The surface that this antibody Fv covers on the HalOD1 output domain-containing protein from Halegenticoccus consists of a long loop and the helices on either side. The loop mixes acidic side chains with leucine, methionine and proline, while the helices offer both nonpolar and charged groups.

Target sequence: MPPAKSDTEAHHFSYAEEGEVSVDVVTAVAEVIGDDPLEMKPLRDVLDPDALDELIRSMADTEGTVSFELAGCEVSVRGDGGIVVYDDS

Starting design: VH: QVQLVQSGAEVKKPGSSVKVSCKASGDTIDDYAISWVRQAPGQGLEWMGGILPIYGIPNYAPKFQDTVTITADKSTNTVYMEMRSLRSEDTAVYYCASRLESEEPHSGFDPWGQGTLVTVSS VL: QSALTQPASVSGSPGQSITISCTGTSSDDGLLEYVSWYQQHPGKAPKLMIFDVSKRPSGVSNRFSGSKSGNTASLTISGLQVEDEADYYCSSNPGKKSTKVFGGGTKLTVL

Here is the predicted structure of the unmutated complex.
């Protein structure tokens, strides 16, 4: 349940069920902020990427959501394949 | 305490390929980018590209996008840079560099490997 | 050909302060986001002196300082010493979605 921030822009991405959602999260945030993924704060500094992958996989077929902040962006990952990145620029 | 150790010097003919390794000792490379920077004799530094090993996400400078492949082997804590279709102007010292511990984003390159001289001549 | 322009050389005497400039070829301030400075002695790998415009890594003398104004980043070395004689490179990302780039380098001579 991340709250939508006023004056923020929501950017929508997806992940494949068989893939590693943590990779898609990093790629999506890098795209939104226009930064090089090589220079970003590591996802591991925020949460365990393997744990995220496992949690999202366990939430398949649900509308459950995991929310966290990465590189100054609020990120919501949904069990139904959606990733939303809120740009606070 | 943490060091990047590169493979030894190479002499190559034009048109061939070279693969240089960069092994981290004392810590894992999983969470930190490894970049490659080259320096031709008497010239400045040129960023070629890098990789974020935990995710296998590479990024290349446009000049090198078609001739360079950067890969990581997490099991051996090693990153590789392969350059194809070598030309004499590719003669340079090739450095790997990274941040091996988490700090603020864009913290620059520290440490650096010792450099690998690749000489391309006929 | 670099998007970051540095003077080819600067010189100073021991004890003086000198400044090395690093200017983007675009007037967009984003070109000089996250500027780093490197020192390189002959035959050695570069050493990080300044990152994120003005921050010093642990172990780097406070004689080295960095700043940015407009489209120009600056490295200032106060209390110049003979061992400061080296090549100096700035580095930054050009634009918002870009690759890292180095300036052409500046040779510092201590006379």
């Amino acid at each position: 349940m991340p709250p939508a921030k006023s004056d923020t822009e929501a950017h929508h991405f997806s992940y494949a069920e068989e893939g590693e959602v943590s990779v898609d999260v990093v790629t999506a945030v890098a795209e939104v902020i226009g930064d090089d993924p090589l220079e970003m704060k590591p996802l591991r500094d925020v949460l365990d990427p393997d744990a995220l992958d496992e949690l999202i996989r366990s939430m398949a077929d649900t509308e459950g959501t995991v929310s966290f902040e990465l590189a100054g962006c609020e990120v919501s990952v949904r069990g139904d394949g959606g990733i939303v990145v809120y740009d606070d620029s | 305490q943490v060091q990047l150790v590169q493979s030894g010097a190479e002499v190559k003919k034009p048109g061939s390929s070279v693969k240089v390794s960069c092994k981290a000792s004392g810590d894992t490379i999983d969470d930190y980018a490894i970049s490659w920077v080259r320096q031709a004799p008497g010239q400045g530094l040129e960023w070629m590209g890098g990789i974020l090993p935990i995710y296998g996400i590479p990024n290349y400078a446009p000049k090198f996008q078609d001739t360079v492949t950067i890969t990581a082997d997490k099991s051996t804590n090693t990153v590789y840079m392969e350059m194809r279709s070598l030309r004499s102007e590719d003669t340079a010292v090739y450095y790997c560099a990274s941040r091996l511990e988490s700090e603020e984003p864009h913290s620059g390159f520290d440490p650096w490997g010792q450099g690998t001289l690749v000489t391309v001549s006929s | 050909q670099s998007a970051l322009t540095q003077p080819a050389s600067v010189s100073g005497s021991p004890g003086q302060s000198i400044t090395i400039s690093c200017t983007g070829t675009s007037s967009d301030d984003g070109l000089l986001e996250y500027v780093s400075w490197y020192q390189q002695h002959p035959g050695k790998a570069p050493k990080l002196m300044i990152f994120d415009v003005s921050k010093r890594p642990s172990g780097v003398s406070n004689r080295f300082s960095g700043s940015k104004s407009g489209n120009t980043a600056s490295l200032t070395i106060s209390g110049l010493q003979v061992e400061d004689e080296a090549d100096y490179y700035c580095s930054s990302n050009p634009g918002k979605k870009s690759t890292k780039v180095f300036g052409g380098g500046t040779k510092l001579t201590v006379l």

All structures here are computed, and every effect on binding comes from a model's assessment of the predicted interface, not from measurement. Numbering is sequential along each chain and follows no antibody scheme.

At the start, heavy-chain Tyr55 and Ile57 rest on target Val23 and Val26, while heavy-chain Ala33 and Asn59 meet target Leu38. Heavy-chain Asn59 and His106 hydrogen-bond to target Asp36 and Asp35, respectively. Salt bridges join heavy-chain Asp31 to target Arg44 and light-chain Lys100 to target Glu39. Each mutant is made from, and compared with, the working design, the best one so far.

The heavy-chain P105K mutant, in CDR-H3, scores about level with the starting design and is not kept. The proline only grazes target Glu39, and the lysine only grazes target Asp35 and Glu39, forming no salt bridge. Heavy-chain Asp31 and Leu52 pick up packing on the target loop, with no net benefit.

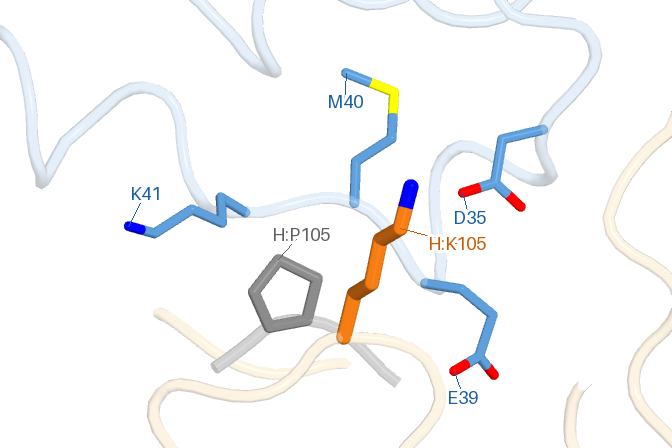
Heavy-chain P105K, with the old side chain in gray, the new one in orange, and target Asp35, Glu39, Met40 and Lys41 in blue. Each close-up shows one of several predicted models, with close polar atoms joined by dashes; a bond that most other predictions lack is treated as absent in the text.

With heavy-chain I51E, in CDR-H2, predicted affinity decreases. The isoleucine has only marginal contact with target Leu38, and the mutant cannot be placed reliably, so contacts do not explain the loss. This position usually faces the antibody core, where a carboxylate might unsettle the loop.

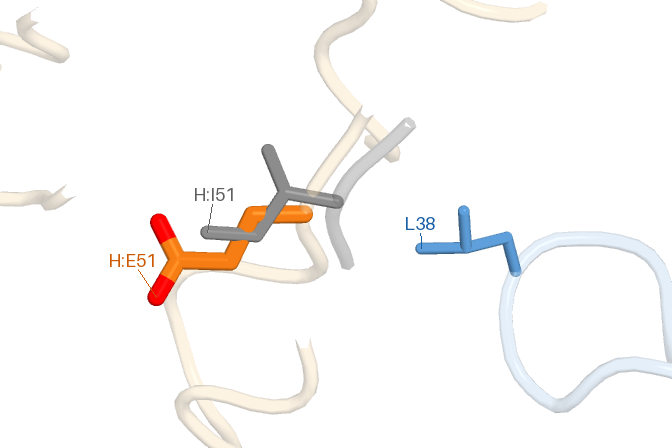
Heavy-chain I51E, shown with target Leu38.

Heavy-chain S102K, in CDR-H3, leaves predicted affinity essentially unchanged, and the starting design stands. The serine lies at the fringe of the site, just brushing target Pro42. The mutant's pose is too uncertain to say what the lysine does.

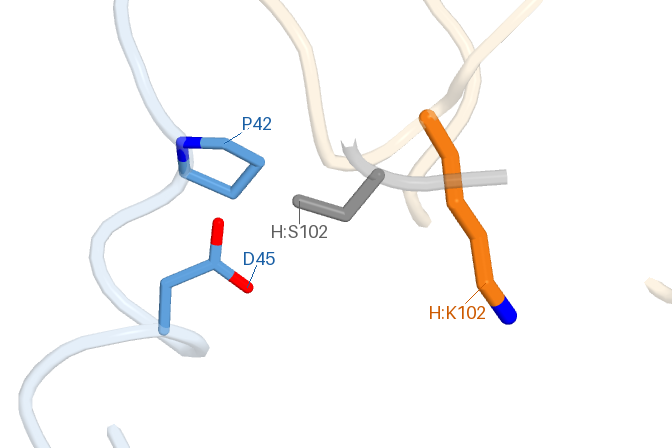
Heavy-chain S102K, shown with target Pro42 and Asp45.

The heavy-chain Y55F mutant, in CDR-H2, is far more likely to bind, by the model, and becomes the working design. The tyrosine lies against target Val23 and Val26; the phenylalanine keeps both and adds target Ser22, Leu43 and Pro49. Elsewhere, heavy-chain Tyr32 settles onto target Pro42, and heavy-chain Leu52 onto target Pro37 and Leu38. The edit removes only a hydroxyl, a group that is costly to bury without a hydrogen-bond partner. Freed of it, the ring probably seats more fully in this largely nonpolar patch.

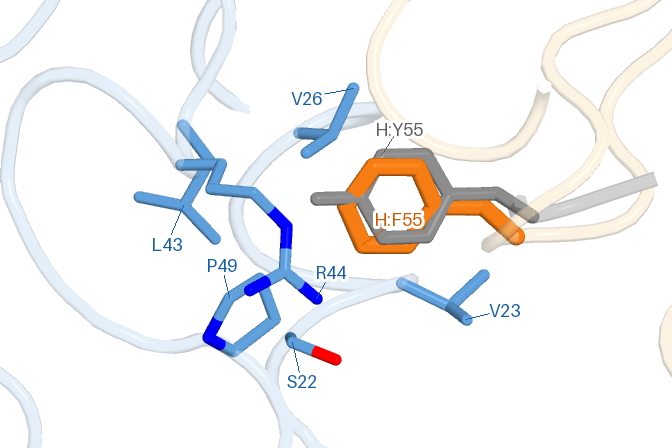
Heavy-chain Y55F, shown with target Ser22, Val23, Val26, Leu43, Arg44 and Pro49.

Heavy-chain E103D, in CDR-H3, scores far below the working design. The glutamate skims target Asp45, and the aspartate makes similarly faint contact with target Lys41, Pro42 and Asp45. Heavy-chain His106 gains a backbone hydrogen bond to target Glu39, but the newly acquired packing of heavy-chain Tyr32 and Leu52 disappears. Holding the same charge one methylene closer to the backbone may shift CDR-H3 enough to disturb the neighboring loops.

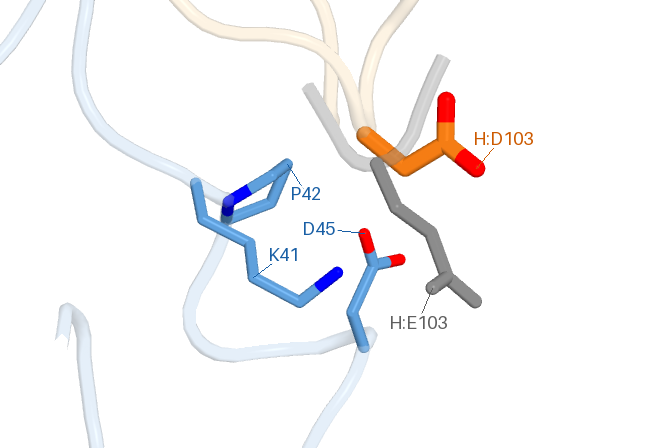
Heavy-chain E103D, shown with target Lys41, Pro42 and Asp45.

With light-chain K100R, in CDR-L3, predicted affinity increases, and the edit joins heavy-chain Y55F in the working design. Both lysine and arginine form a salt bridge with target Glu39. Heavy-chain Trp47, in the framework, now meets target Leu38, while heavy-chain Arg99 gives up a hydrogen bond to the backbone of target Glu39. Arginine's flat guanidinium group can engage both oxygens of a carboxylate, which may make it the better partner here.

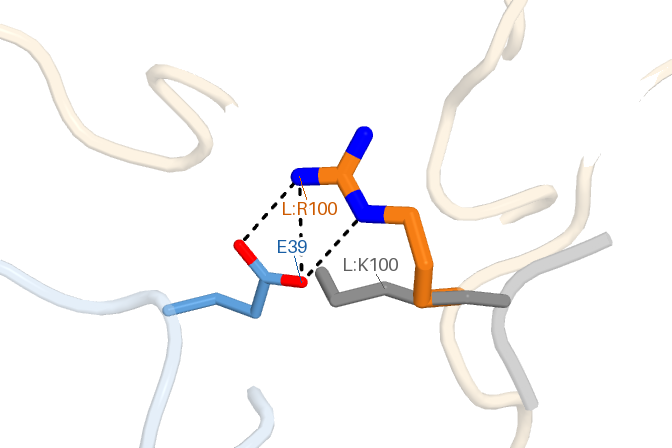
Light-chain K100R, shown with target Glu39.

Heavy-chain R99S, in CDR-H3, makes the antibody much less likely to bind, by the model. The arginine hydrogen-bonds to the backbone of target Met40 and lies against target Pro42, whereas the serine holds no lasting contact and is presumably too short. Heavy-chain Trp47 and His106 also lose their packing on target Leu38 and Asp35, respectively. A new hydrogen bond from that histidine to target Glu39 does not compensate.

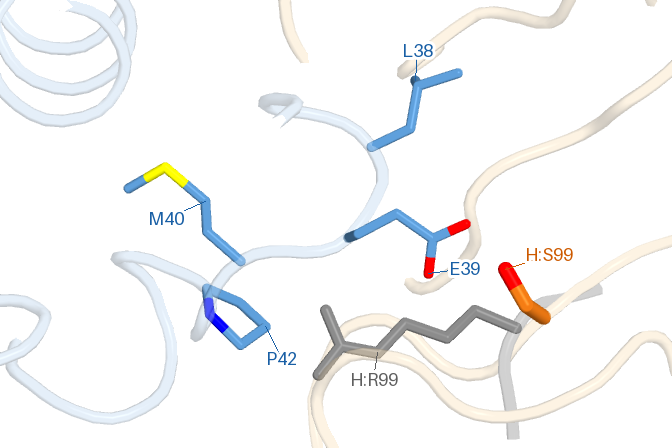
Heavy-chain R99S, shown with target Leu38, Glu39, Met40 and Pro42.

The heavy-chain P105Y mutant scores below the working design. At this stage the proline rests on target Met40, and the tyrosine meets target Lys41 instead. Heavy-chain Arg99 comes away from target Pro42, and heavy-chain His106 loses both its hydrogen bond and its packing with target Asp35. Since lysine is tolerated here in the starting design, the bulky ring is a likelier cause than the loss of proline alone.

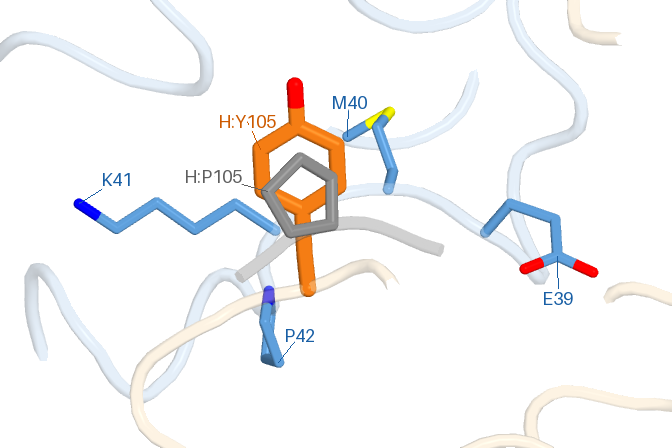
Heavy-chain P105Y, shown with target Glu39, Met40, Lys41 and Pro42.

With heavy-chain F55W, predicted affinity decreases sharply. The phenylalanine fits among target Ser22, Val23, Val26, Leu43 and Pro49, but no dependable arrangement emerges for the tryptophan. The indole may be too large, and its NH brings back a polar group. Together with the tyrosine result, this suggests a patch suited to a compact, wholly nonpolar ring.

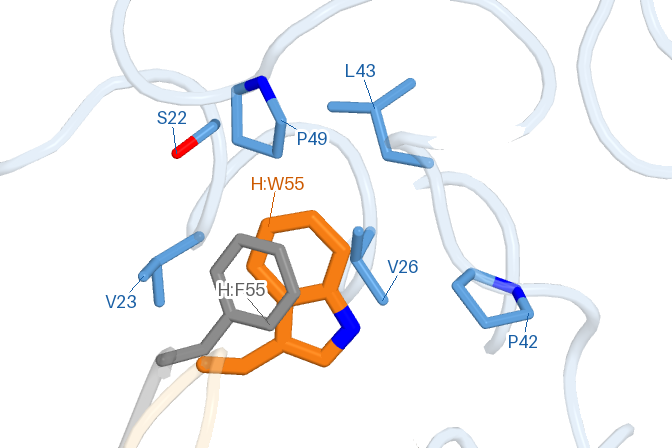
Heavy-chain F55W, shown with target Ser22, Val23, Val26, Pro42, Leu43 and Pro49.

The heavy-chain Y32F mutant, in CDR-H1, is less likely to bind, by the model. The tyrosine leans on target Pro42, while the phenylalanine has no consistent contact with the target. The hydroxyl may help orient the ring, although no hydrogen bond to the target accounts for this. The same substitution that helps at heavy-chain position 55 thus hurts in different surroundings.

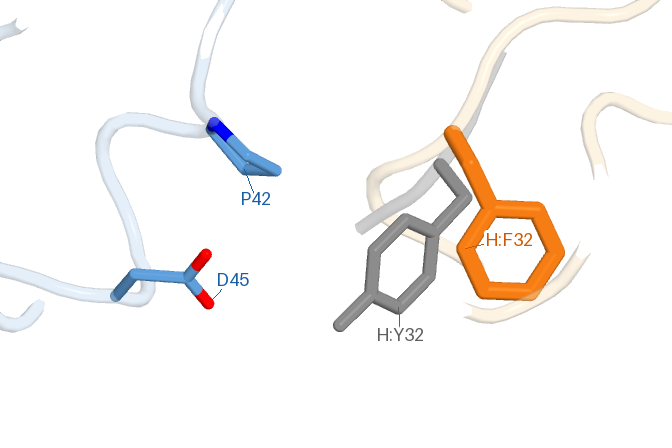
Heavy-chain Y32F, shown with target Pro42 and Asp45.

Light-chain R100H scores far below the working design. The salt bridge with target Glu39 dwindles to a glancing contact, and heavy-chain Trp47 leaves target Leu38. Heavy-chain Asp31 gains packing on target Pro42 and a hydrogen bond to the backbone of target Arg44, without making up the difference. Histidine is shorter than lysine or arginine and mostly uncharged at neutral pH, which probably makes it a poor match for the glutamate.

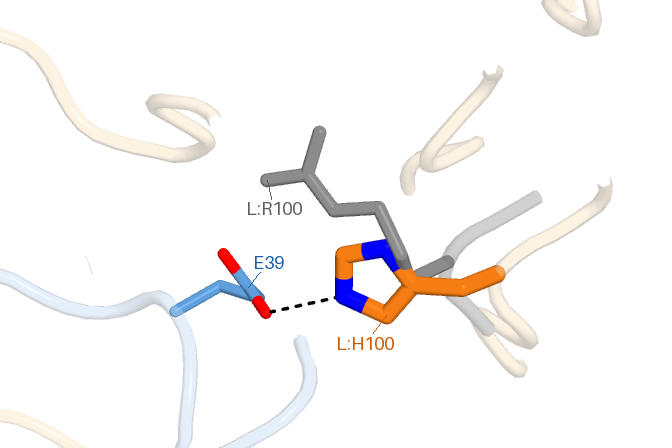
Light-chain R100H, shown with target Glu39.

Heavy-chain R99V brings a large decrease in predicted affinity. Valine keeps neither the hydrogen bond to target Met40 nor the contact with target Pro42. Heavy-chain Glu101 now touches that proline, but heavy-chain Trp47 loses target Leu38. A short nonpolar side chain appears to lack the necessary reach, just as a short polar one does.

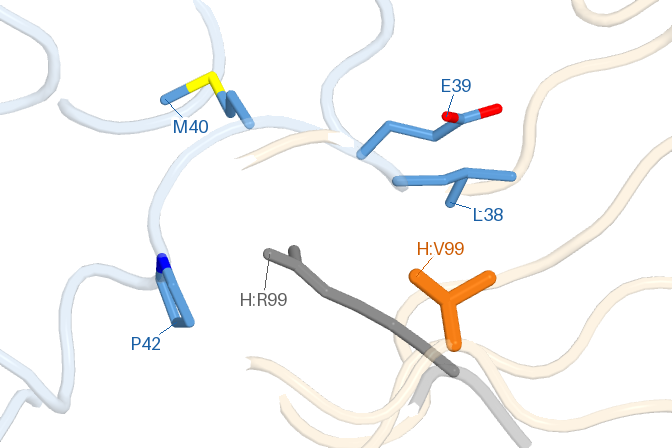
Heavy-chain R99V, shown with target Leu38, Glu39, Met40 and Pro42.

The light-chain R100Y mutant is far less likely to bind, by the model. Its pose is too doubtful for new contacts to be read, but a neutral phenol cannot reproduce the arginine's salt bridge with target Glu39. The residues tried here point to a need for positive charge on a long side chain.

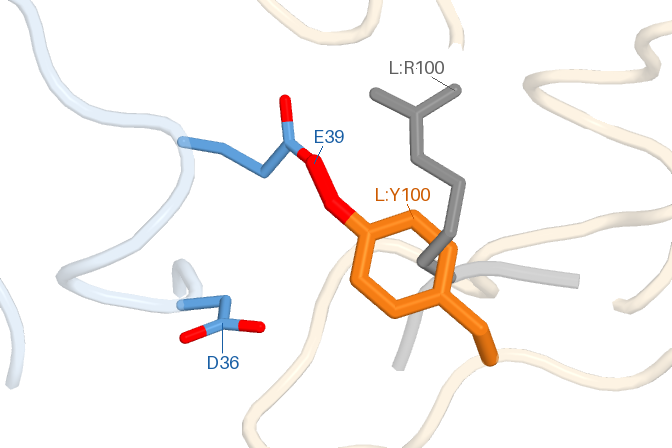
Light-chain R100Y, shown with target Asp36 and Glu39.

Heavy-chain R99F scores far below the working design. The ring does reach the target, lying against Leu38 and Glu39 where the arginine engages Met40 and Pro42. Its side chain cannot donate a hydrogen bond, however, and heavy-chain His106 loses its hold on target Asp35. Taken with serine and valine, this suggests that the position needs both length and a hydrogen-bond donor, and perhaps the positive charge as well.

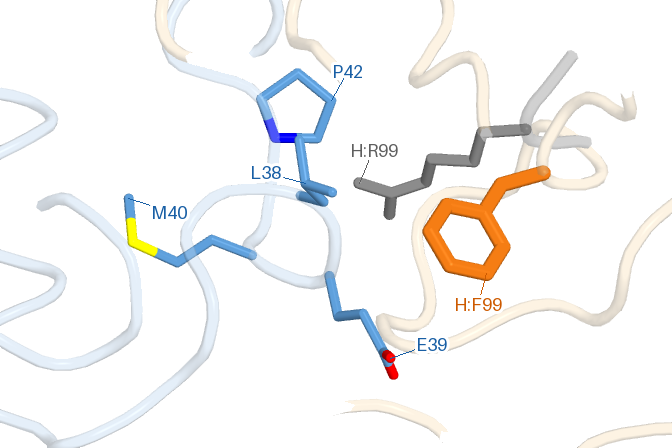
Heavy-chain R99F, shown with target Leu38, Glu39, Met40 and Pro42.

With heavy-chain D30S, in CDR-H1, predicted affinity stays about the same, and the edit is not carried forward. Neither aspartate nor serine makes a persistent contact with the target, which fits the indifference to this change of charge.

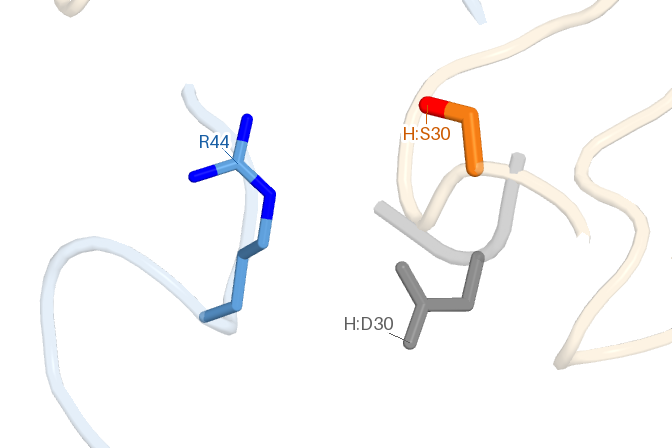
Heavy-chain D30S, shown with target Arg44.

The best design overall carries heavy-chain Y55F and light-chain K100R. By the model, it is far more likely to bind than the starting design, though confidence in its predicted interface is only moderate.

Final design: VH: QVQLVQSGAEVKKPGSSVKVSCKASGDTIDDYAISWVRQAPGQGLEWMGGILPIFGIPNYAPKFQDTVTITADKSTNTVYMEMRSLRSEDTAVYYCASRLESEEPHSGFDPWGQGTLVTVSS VL: QSALTQPASVSGSPGQSITISCTGTSSDDGLLEYVSWYQQHPGKAPKLMIFDVSKRPSGVSNRFSGSKSGNTASLTISGLQVEDEADYYCSSNPGKKSTRVFGGGTKLTVL

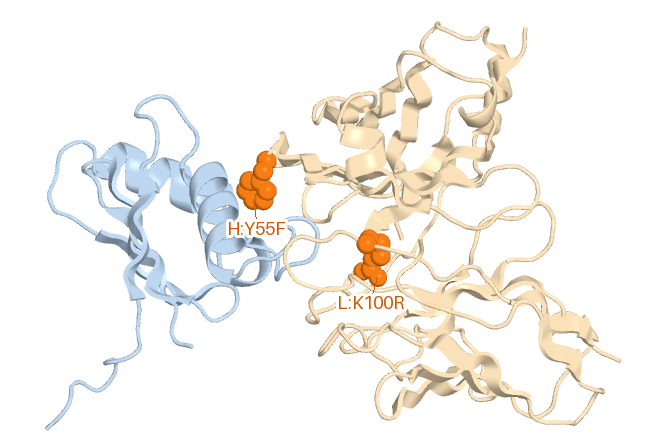
The whole final complex, with the target in pale blue, the binder in pale orange, and the side chains changed by heavy-chain Y55F and light-chain K100R as orange spheres.

The predictions favor a binder that covers the target's nonpolar patches closely and meets its acidic loop with hydrogen-bond donors and well-placed positive charge. Heavy-chain position 55 does best with phenylalanine against target Val23, Val26, Leu43 and Pro49. Light-chain position 100 calls for a long cation facing target Glu39, with arginine ahead of lysine. Heavy-chain position 99 favors arginine, which reaches the backbone of target Met40, and heavy-chain position 32 favors tyrosine against target Pro42. Around these, heavy-chain Ala33, Trp47, Leu52 and Ile57 cover the target's Pro37 and Leu38 stretch, while heavy-chain Asp31, Asn59 and His106 pair with target Arg44, Asp36 and Asp35, although no mutant tests these supporting residues directly.

The predictions disfavor a larger or more polar ring at heavy-chain position 55, and short or aromatic replacements for heavy-chain Arg99 or neutral rings for light-chain Arg100. In the heavy chain they also disfavor tyrosine at 105, glutamate at 51 and aspartate at 103, the latter two showing that a residue with little target contact is not necessarily free to change.